The target is a bacterial DUF5678 domain-containing protein, possibly a single domain of it.

Target sequence: MYKTKFSNDEYFRKNFTELVNKYGGLWIAIAGGKKVMVGPKHMLSEMFKKARKKFPGDTPLISPIPKKEEIQCIL

Starting antibody Fv, with VH and VL each numbered sequentially: VH: EVQLVESGGGLVQPGRSLRLSCAASGFTFRSLSMHWVRQVPGKGLEWVSGITRGGFLAGYVKSVKGRFTISRDNAKNSLYLQMNSLRAEDTALYYCVKIFLDPETLRFFGSWGQGTLVTVSS VL: DIQMTQSPSTLSASVGDRVTITCRASQSFSYGLAWYQQKPGKAPKFLIYKDGNLQRGTPSRFSGSGDGTEFSLTISSLQPDDFATYYCLESGFVTLTFGQGTKVEIK

Predicted complex (target, then binder):
Amino acid sequence: MYKTKFSNDEYFRKNFTELVNKYGGLWIAIAGGKKVMVGPKHMLSEMFKKARKKFPGDTPLISPIPKKEEIQCIL
Amino acid sequence: EVQLVESGGGLVQPGRSLRLSCAASGFTFRSLSMHWVRQVPGKGLEWVSGITRGGFLAGYVKSVKGRFTISRDNAKNSLYLQMNSLRAEDTALYYCVKIFLDPETLRFFGSWGQGTLVTVSS
Amino acid sequence: DIQMTQSPSTLSASVGDRVTITCRASQSFSYGLAWYQQKPGKAPKFLIYKDGNLQRGTPSRFSGSGDGTEFSLTISSLQPDDFATYYCLESGFVTLTFGQGTKVEIK
């Protein structure tokens, strides 16, 4: 299962700036190394279920996407 | 079940360095952000530093920025805090902290270790 | 930066009293607010998440509420086991912000 962690985390890392610019303040579900769904906090259960259904052998990465102003405290 | 075990604290002189470690077990460490929180005995809680699950972003409270470095080794389920140029005001009990939202149950999970004491005294 | 102002700093009450602790944010935030209980010599214990949801094991006498920038923790009937310091916590993307704490002393 070499792909499960690095694939999903790598997608988030590589696309972080774009995700912040487009979807800051929302949440993302990533599975199979791909964006499965972006949505508001109240849809998290639905997003998780969709990612598990689409990639049942993978543990989805579920993460908030920070707004630009939230990341100025982060190196 | 969930365990967070801090180590590496001790008595050091101002200006010296210490490296704190946290061994984690009982959960999928690589899937969660991790944090260091400190507390002077008899005082309130202060967030010190946090790091994202992949380790690509880290944050620090202003008083430690430039002196402390948070890191993680997901293969070893370990969290670290390198503390350089220590000052008397860094004296505190340092906790390893896991906080995340479980997307399946929509509950926050918060677990704290027992803490490791750092004393900076001349 | 979000400032968390927690009040009162110290609260003295009798067993059976209804007590309320407040936490005010300097601006609204989207991740929700948690409450922690800490007894002397122990690590903090998670009580309430996402403003008003009880963590597993939290007695039903605890309740939380909030509306954007104003949040409260209520203990409906104070018990001897509730002597502790309580902290509110705001969670950002990789940051945490604690209130300064409220020490609840039992008369």

All structures and outcomes here come from computation, and none is measured by experiment.

In the first trial, is VH Arg53→Lys harmful or helpful to the complex with the target?

Prediction: Very harmful. Arg53, in CDR-H2, rests against Leu61 on a target strand, whereas the lysine variant cannot be placed reliably on the target. Both residues are positive, so arginine's longer reach and flat guanidinium group may be what matters. The starting design remains the incumbent, the best so far.

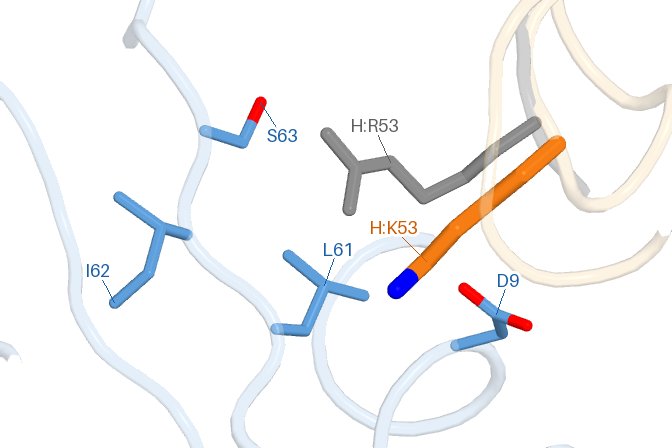
VH Arg53→Lys laid onto the earlier pose, with the old side chain gray, the new one orange, and target Asp9, Leu61, Ile62 and Ser63 blue. In every panel, a dashed line is a polar contact in that particular model; a bond that most other predictions lack is treated as absent in the text.

Is VH Phe108→Leu harmful or helpful?

Prediction: Helpful, apparently. Neither side chain at this CDR-H3 position keeps a steady contact with the target, although VL Phe29 now meets target Lys67. The benefit is presumably indirect, perhaps through how the loops settle. Leu108 is carried forward in the new incumbent.

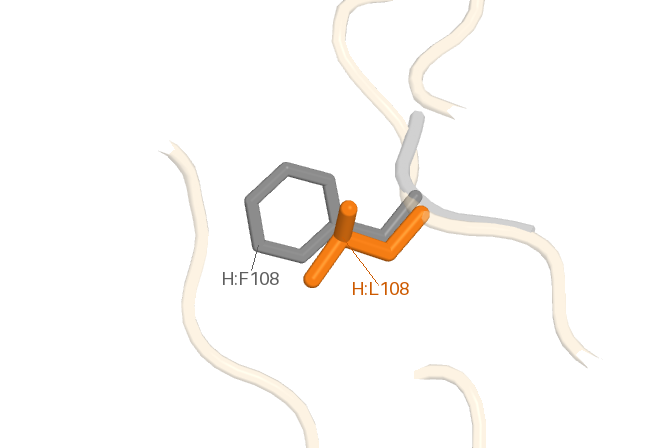
VH Phe108→Leu, with no target residue near enough to draw.

Would VL Val94→Thr likely compromise the binder's hold on the target?

Prediction: Yes, it likely would. In CDR-L3, valine only grazes target Ile74. Threonine makes fuller contact, but VL Tyr31 stops resting against target Glu70. A hydroxyl may be a poor neighbour for the nonpolar isoleucine. Valine stays.

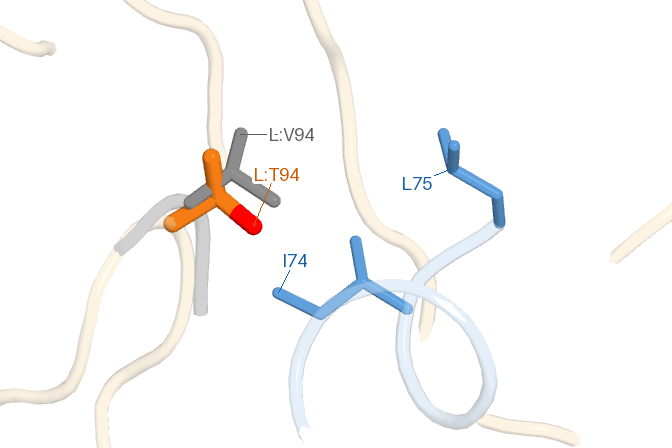
VL Val94→Thr beside target Ile74 and Leu75.

True or false: VH Leu57→Tyr makes the antibody a weaker binder.

Prediction: False; its modelled binding barely shifts. Leu57, in CDR-H2, lies against target Phe16 and Leu75. Tyrosine meets Phe12 and Phe16 instead, while neighbouring VH Phe56 loses those same partners. One ring seems simply to take over from another, and the incumbent stands.

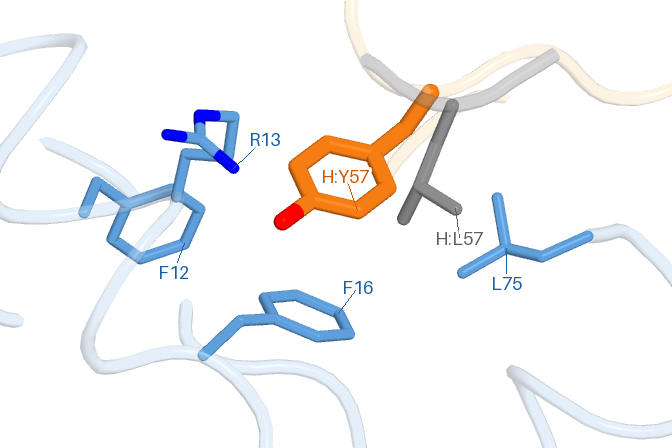
VH Leu57→Tyr with target Phe12, Arg13, Phe16 and Leu75.

Is VH Phe56→Tyr harmful or helpful to the complex?

Prediction: Harmful. Either ring at this CDR-H2 position lies against Phe12, Arg13 and Phe16 on a target helix, but with tyrosine VL Phe29 loses target Lys67. The added hydroxyl may be costly to bury against a largely aromatic patch. Phenylalanine stays.

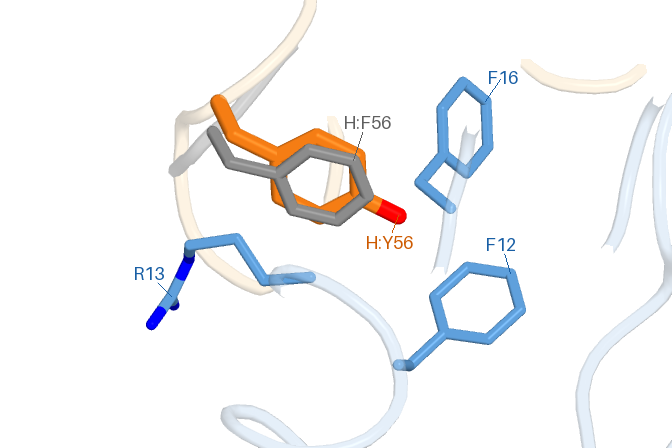
VH Phe56→Tyr with target Phe12, Arg13 and Phe16.

Is VH Gly59→Leu harmful or helpful?

Prediction: Neither, apparently. Gly59, in CDR-H2, brushes target Ile74, whereas leucine reaches Ile71. Meanwhile VL Phe29 loses target Lys67, and VL Tyr31 loses both its hydrogen bond and its packing with target Glu70. The new hydrophobic contact may just offset these losses. The incumbent is unchanged.

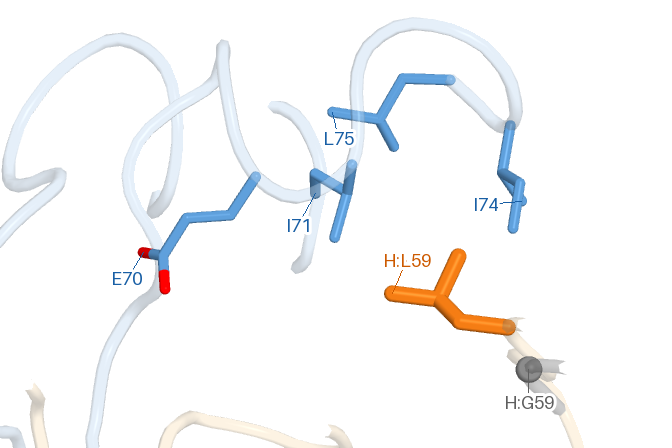
VH Gly59→Leu with target Glu70, Ile71, Ile74 and Leu75.

Would VH Leu106→Asn likely loosen the binder's hold?

Prediction: Unlikely; the hold probably stays about the same. Leu106, in CDR-H3, sits against Leu44 on a target helix. The polar asparagine only skims Lys41 and Leu44, while VL Phe29 gains contact with target Glu70. Either the leucine contributes little or that gain compensates. Leucine is retained.

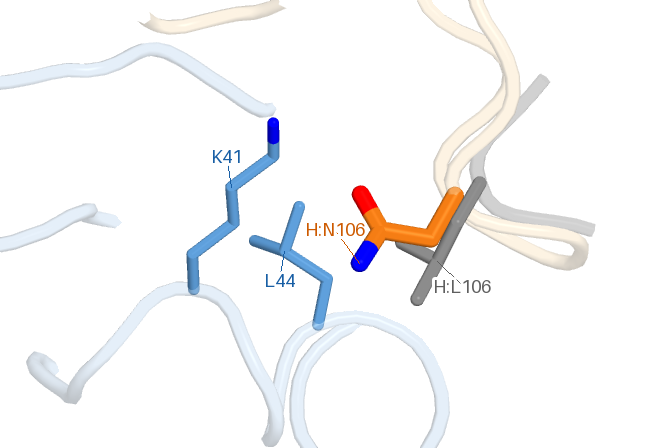
VH Leu106→Asn near target Lys41 and Leu44.

True or false: VH Arg30→Asn weakens binding to the target.

Prediction: False; binding is expected to strengthen. In the incumbent, Arg30 of CDR-H1 has no stable partner on the target. Asparagine nestles against target Ile62 and hydrogen-bonds to its backbone. VH Leu32 also gains target Pro64, and VH Leu101 gains Ile62. A short amide suits a strand's exposed backbone, and plausibly seats the nearby leucines as well. This variant becomes the incumbent.

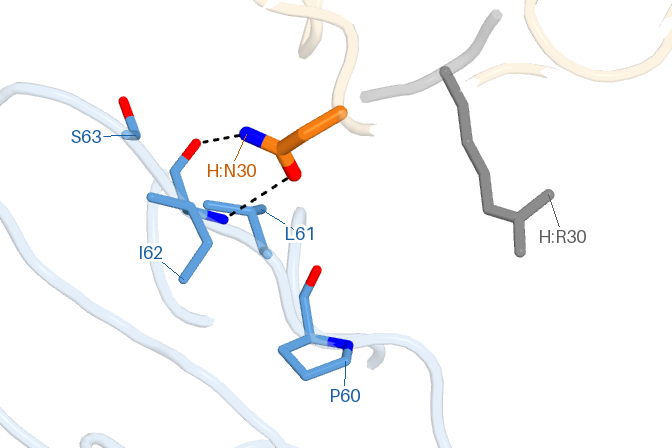
VH Arg30→Asn, with the old binder laid onto the new pose, beside target Pro60, Leu61, Ile62 and Ser63.

Is VH Asn30→Gly harmful or helpful to the complex?

Prediction: Harmful. Glycine gives up the hydrogen bond and the packing at target Ile62, and the contacts just gained by VH Leu32 and Leu101 go too, although VH Leu57 picks up target Ile74. This suggests that asparagine contributes something of its own, beyond removing arginine's bulk. Asn30 stays.

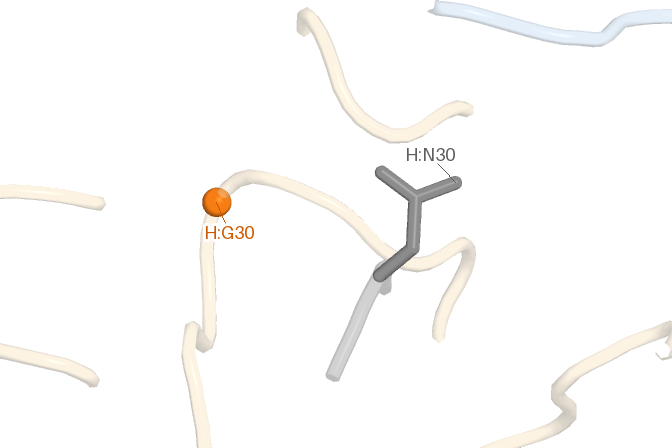
VH Asn30→Gly, with the old binder laid onto the new pose and no target residue near enough to draw.

With Asn30 in place, is VH Gly59→Leu harmful or helpful?

Prediction: Very harmful, apparently. Glycine's light touch on target Ile74 gives way to an equally faint one between leucine and Glu70, and the antibody adopts a different pose. The same substitution was neutral earlier, so the arrangement with Asn30 may leave less room here. Glycine stays.

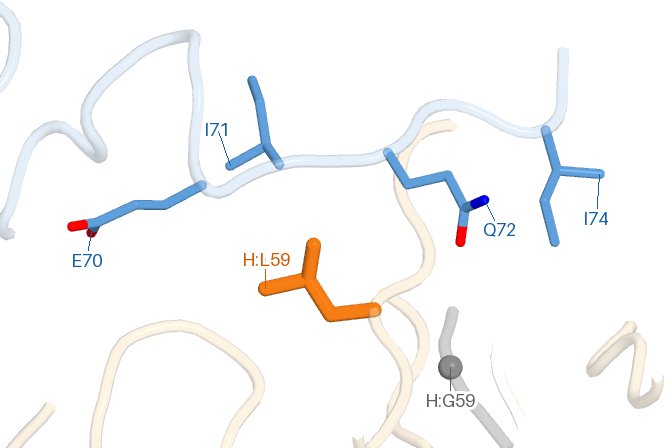
VH Gly59→Leu with target Glu70, Ile71, Gln72 and Ile74.

In this incumbent, would VH Phe56→Tyr likely compromise the hold?

Prediction: Yes, it probably weakens it. Both rings again meet target Phe12, Arg13 and Phe16, and this time nothing is lost elsewhere. The contacts do not explain the decline, but its recurrence points to the hydroxyl itself. Phe56 is kept.

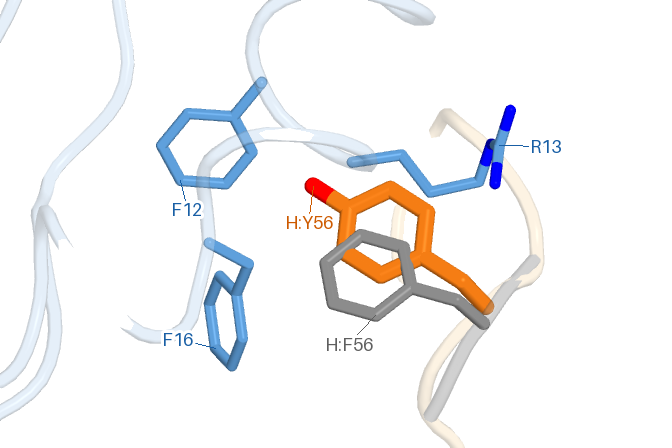
VH Phe56→Tyr against target Phe12, Arg13 and Phe16.

True or false: VH Leu57→Glu makes the antibody a weaker binder.

Prediction: True; the design fares far worse. Leucine lies against target Phe16, while the glutamate variant finds no dependable placement. Since tyrosine was tolerated earlier, the trouble is probably a negative charge beside a hydrophobic surface. The incumbent remains.

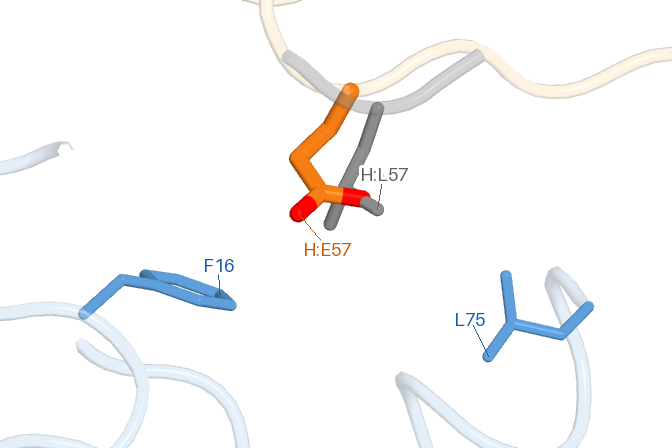
VH Leu57→Glu laid onto the earlier pose, with target Phe16 and Leu75.

Is VH Phe29→Ser harmful or helpful to the complex?

Prediction: Helpful. This CDR-H1 phenylalanine has no lasting contact with the target, serine merely brushes target Thr59, and VH Pro103 loses target Phe48. These changes do not account for the gain, though a smaller residue might let the loop bearing Asn30 relax. Ser29 joins the incumbent.

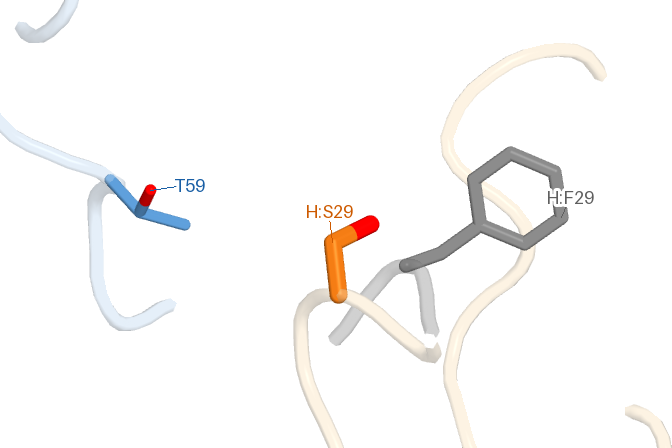
VH Phe29→Ser near target Thr59.

Is VH Leu101→Asn harmful or helpful?

Prediction: Harmful, apparently. Leu101, in CDR-H3, spans target Trp27, Leu44 and Ile62, of which asparagine keeps only Ile62. VH Asn30 also loses its hydrogen bond and packing at Ile62, and VH Leu106 loses target Ser45. New contacts from VH Leu32, Arg53 and Leu57 to target Ser63, Asp9 and Ile71, respectively, do not compensate. This hydrophobic cluster seems to need a nonpolar partner, and leucine stays.

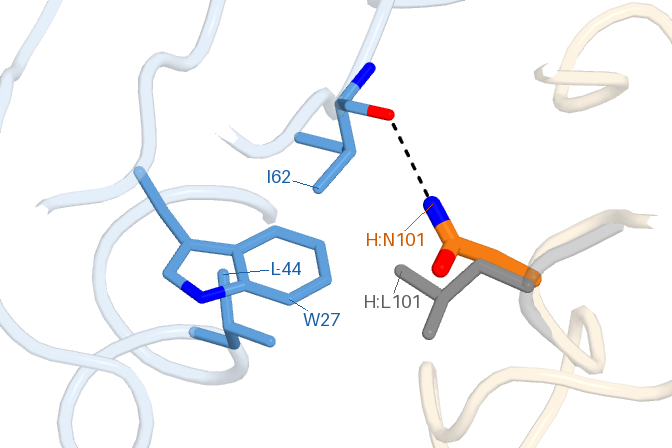
VH Leu101→Asn with target Trp27, Leu44 and Ile62.

Would VL Val94→Ile likely compromise the hold?

Prediction: Unlikely; the hold probably changes little. Both side chains rest against target Ile74, and new contacts from VH Leu32 to target Ser63 and from VL Phe93 to target Ile71 bring no clear benefit. Unlike threonine, isoleucine keeps the site nonpolar, which may be why it is tolerated. Valine is retained.

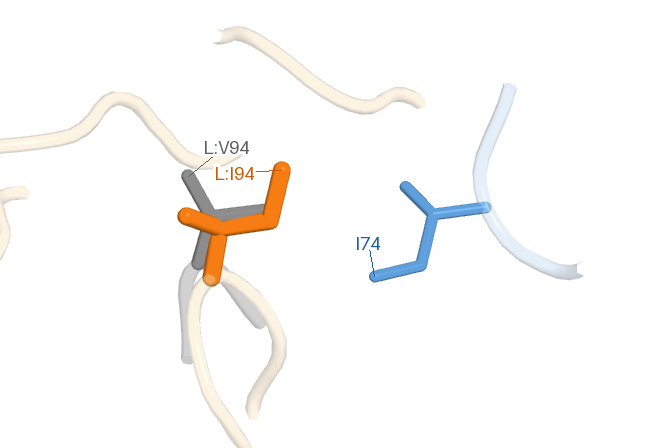
VL Val94→Ile beside target Ile74.

The best design overall carries VH Phe29→Ser, Arg30→Asn and Phe108→Leu. It is predicted to be far better than the start, and its interface is modelled with confidence.

Final sequence: VH: EVQLVESGGGLVQPGRSLRLSCAASGFTSNSLSMHWVRQVPGKGLEWVSGITRGGFLAGYVKSVKGRFTISRDNAKNSLYLQMNSLRAEDTALYYCVKIFLDPETLRLFGSWGQGTLVTVSS VL: DIQMTQSPSTLSASVGDRVTITCRASQSFSYGLAWYQQKPGKAPKFLIYKDGNLQRGTPSRFSGSGDGTEFSLTISSLQPDDFATYYCLESGFVTLTFGQGTKVEIK

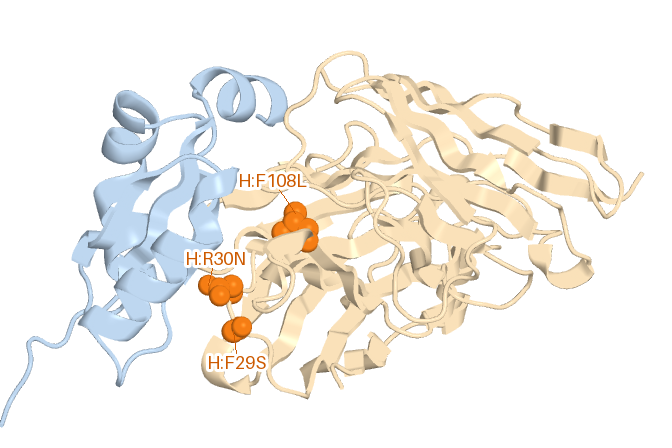
The whole final complex, with the target pale blue, the binder pale orange and the side chains that differ from the start as orange spheres.

What, then, does this target want? The predictions favor nonpolar side chains over its hydrophobic patches: VH Phe56 against target Phe12, Arg13 and Phe16, VH Leu101 against Trp27, Leu44 and Ile62, and valine or isoleucine at VL 94 against Ile74. VH 57 accepts leucine or tyrosine. They also favor well-placed polar groups: VH Asn30 bonded to the backbone of target Ile62, and VH Arg53, which in the final model lies on target Leu61 and forms a salt bridge with Asp9.

VL Tyr31 and Phe93, never substituted here, also carry the modelled interface, laying their rings against target Trp27 and against Phe12 and Phe16, respectively, and each hydrogen-bonding to Glu70. Serine at VH 29 and leucine at VH 108 are preferred to phenylalanine, probably for indirect reasons, while VH 106 tolerates a polar residue.

The predictions disfavor a hydroxyl at VH 56 or VL 94, glutamate at VH 57, asparagine at VH 101, lysine at VH 53, arginine or glycine at VH 30 and, once Asn30 is present, leucine in place of VH Gly59.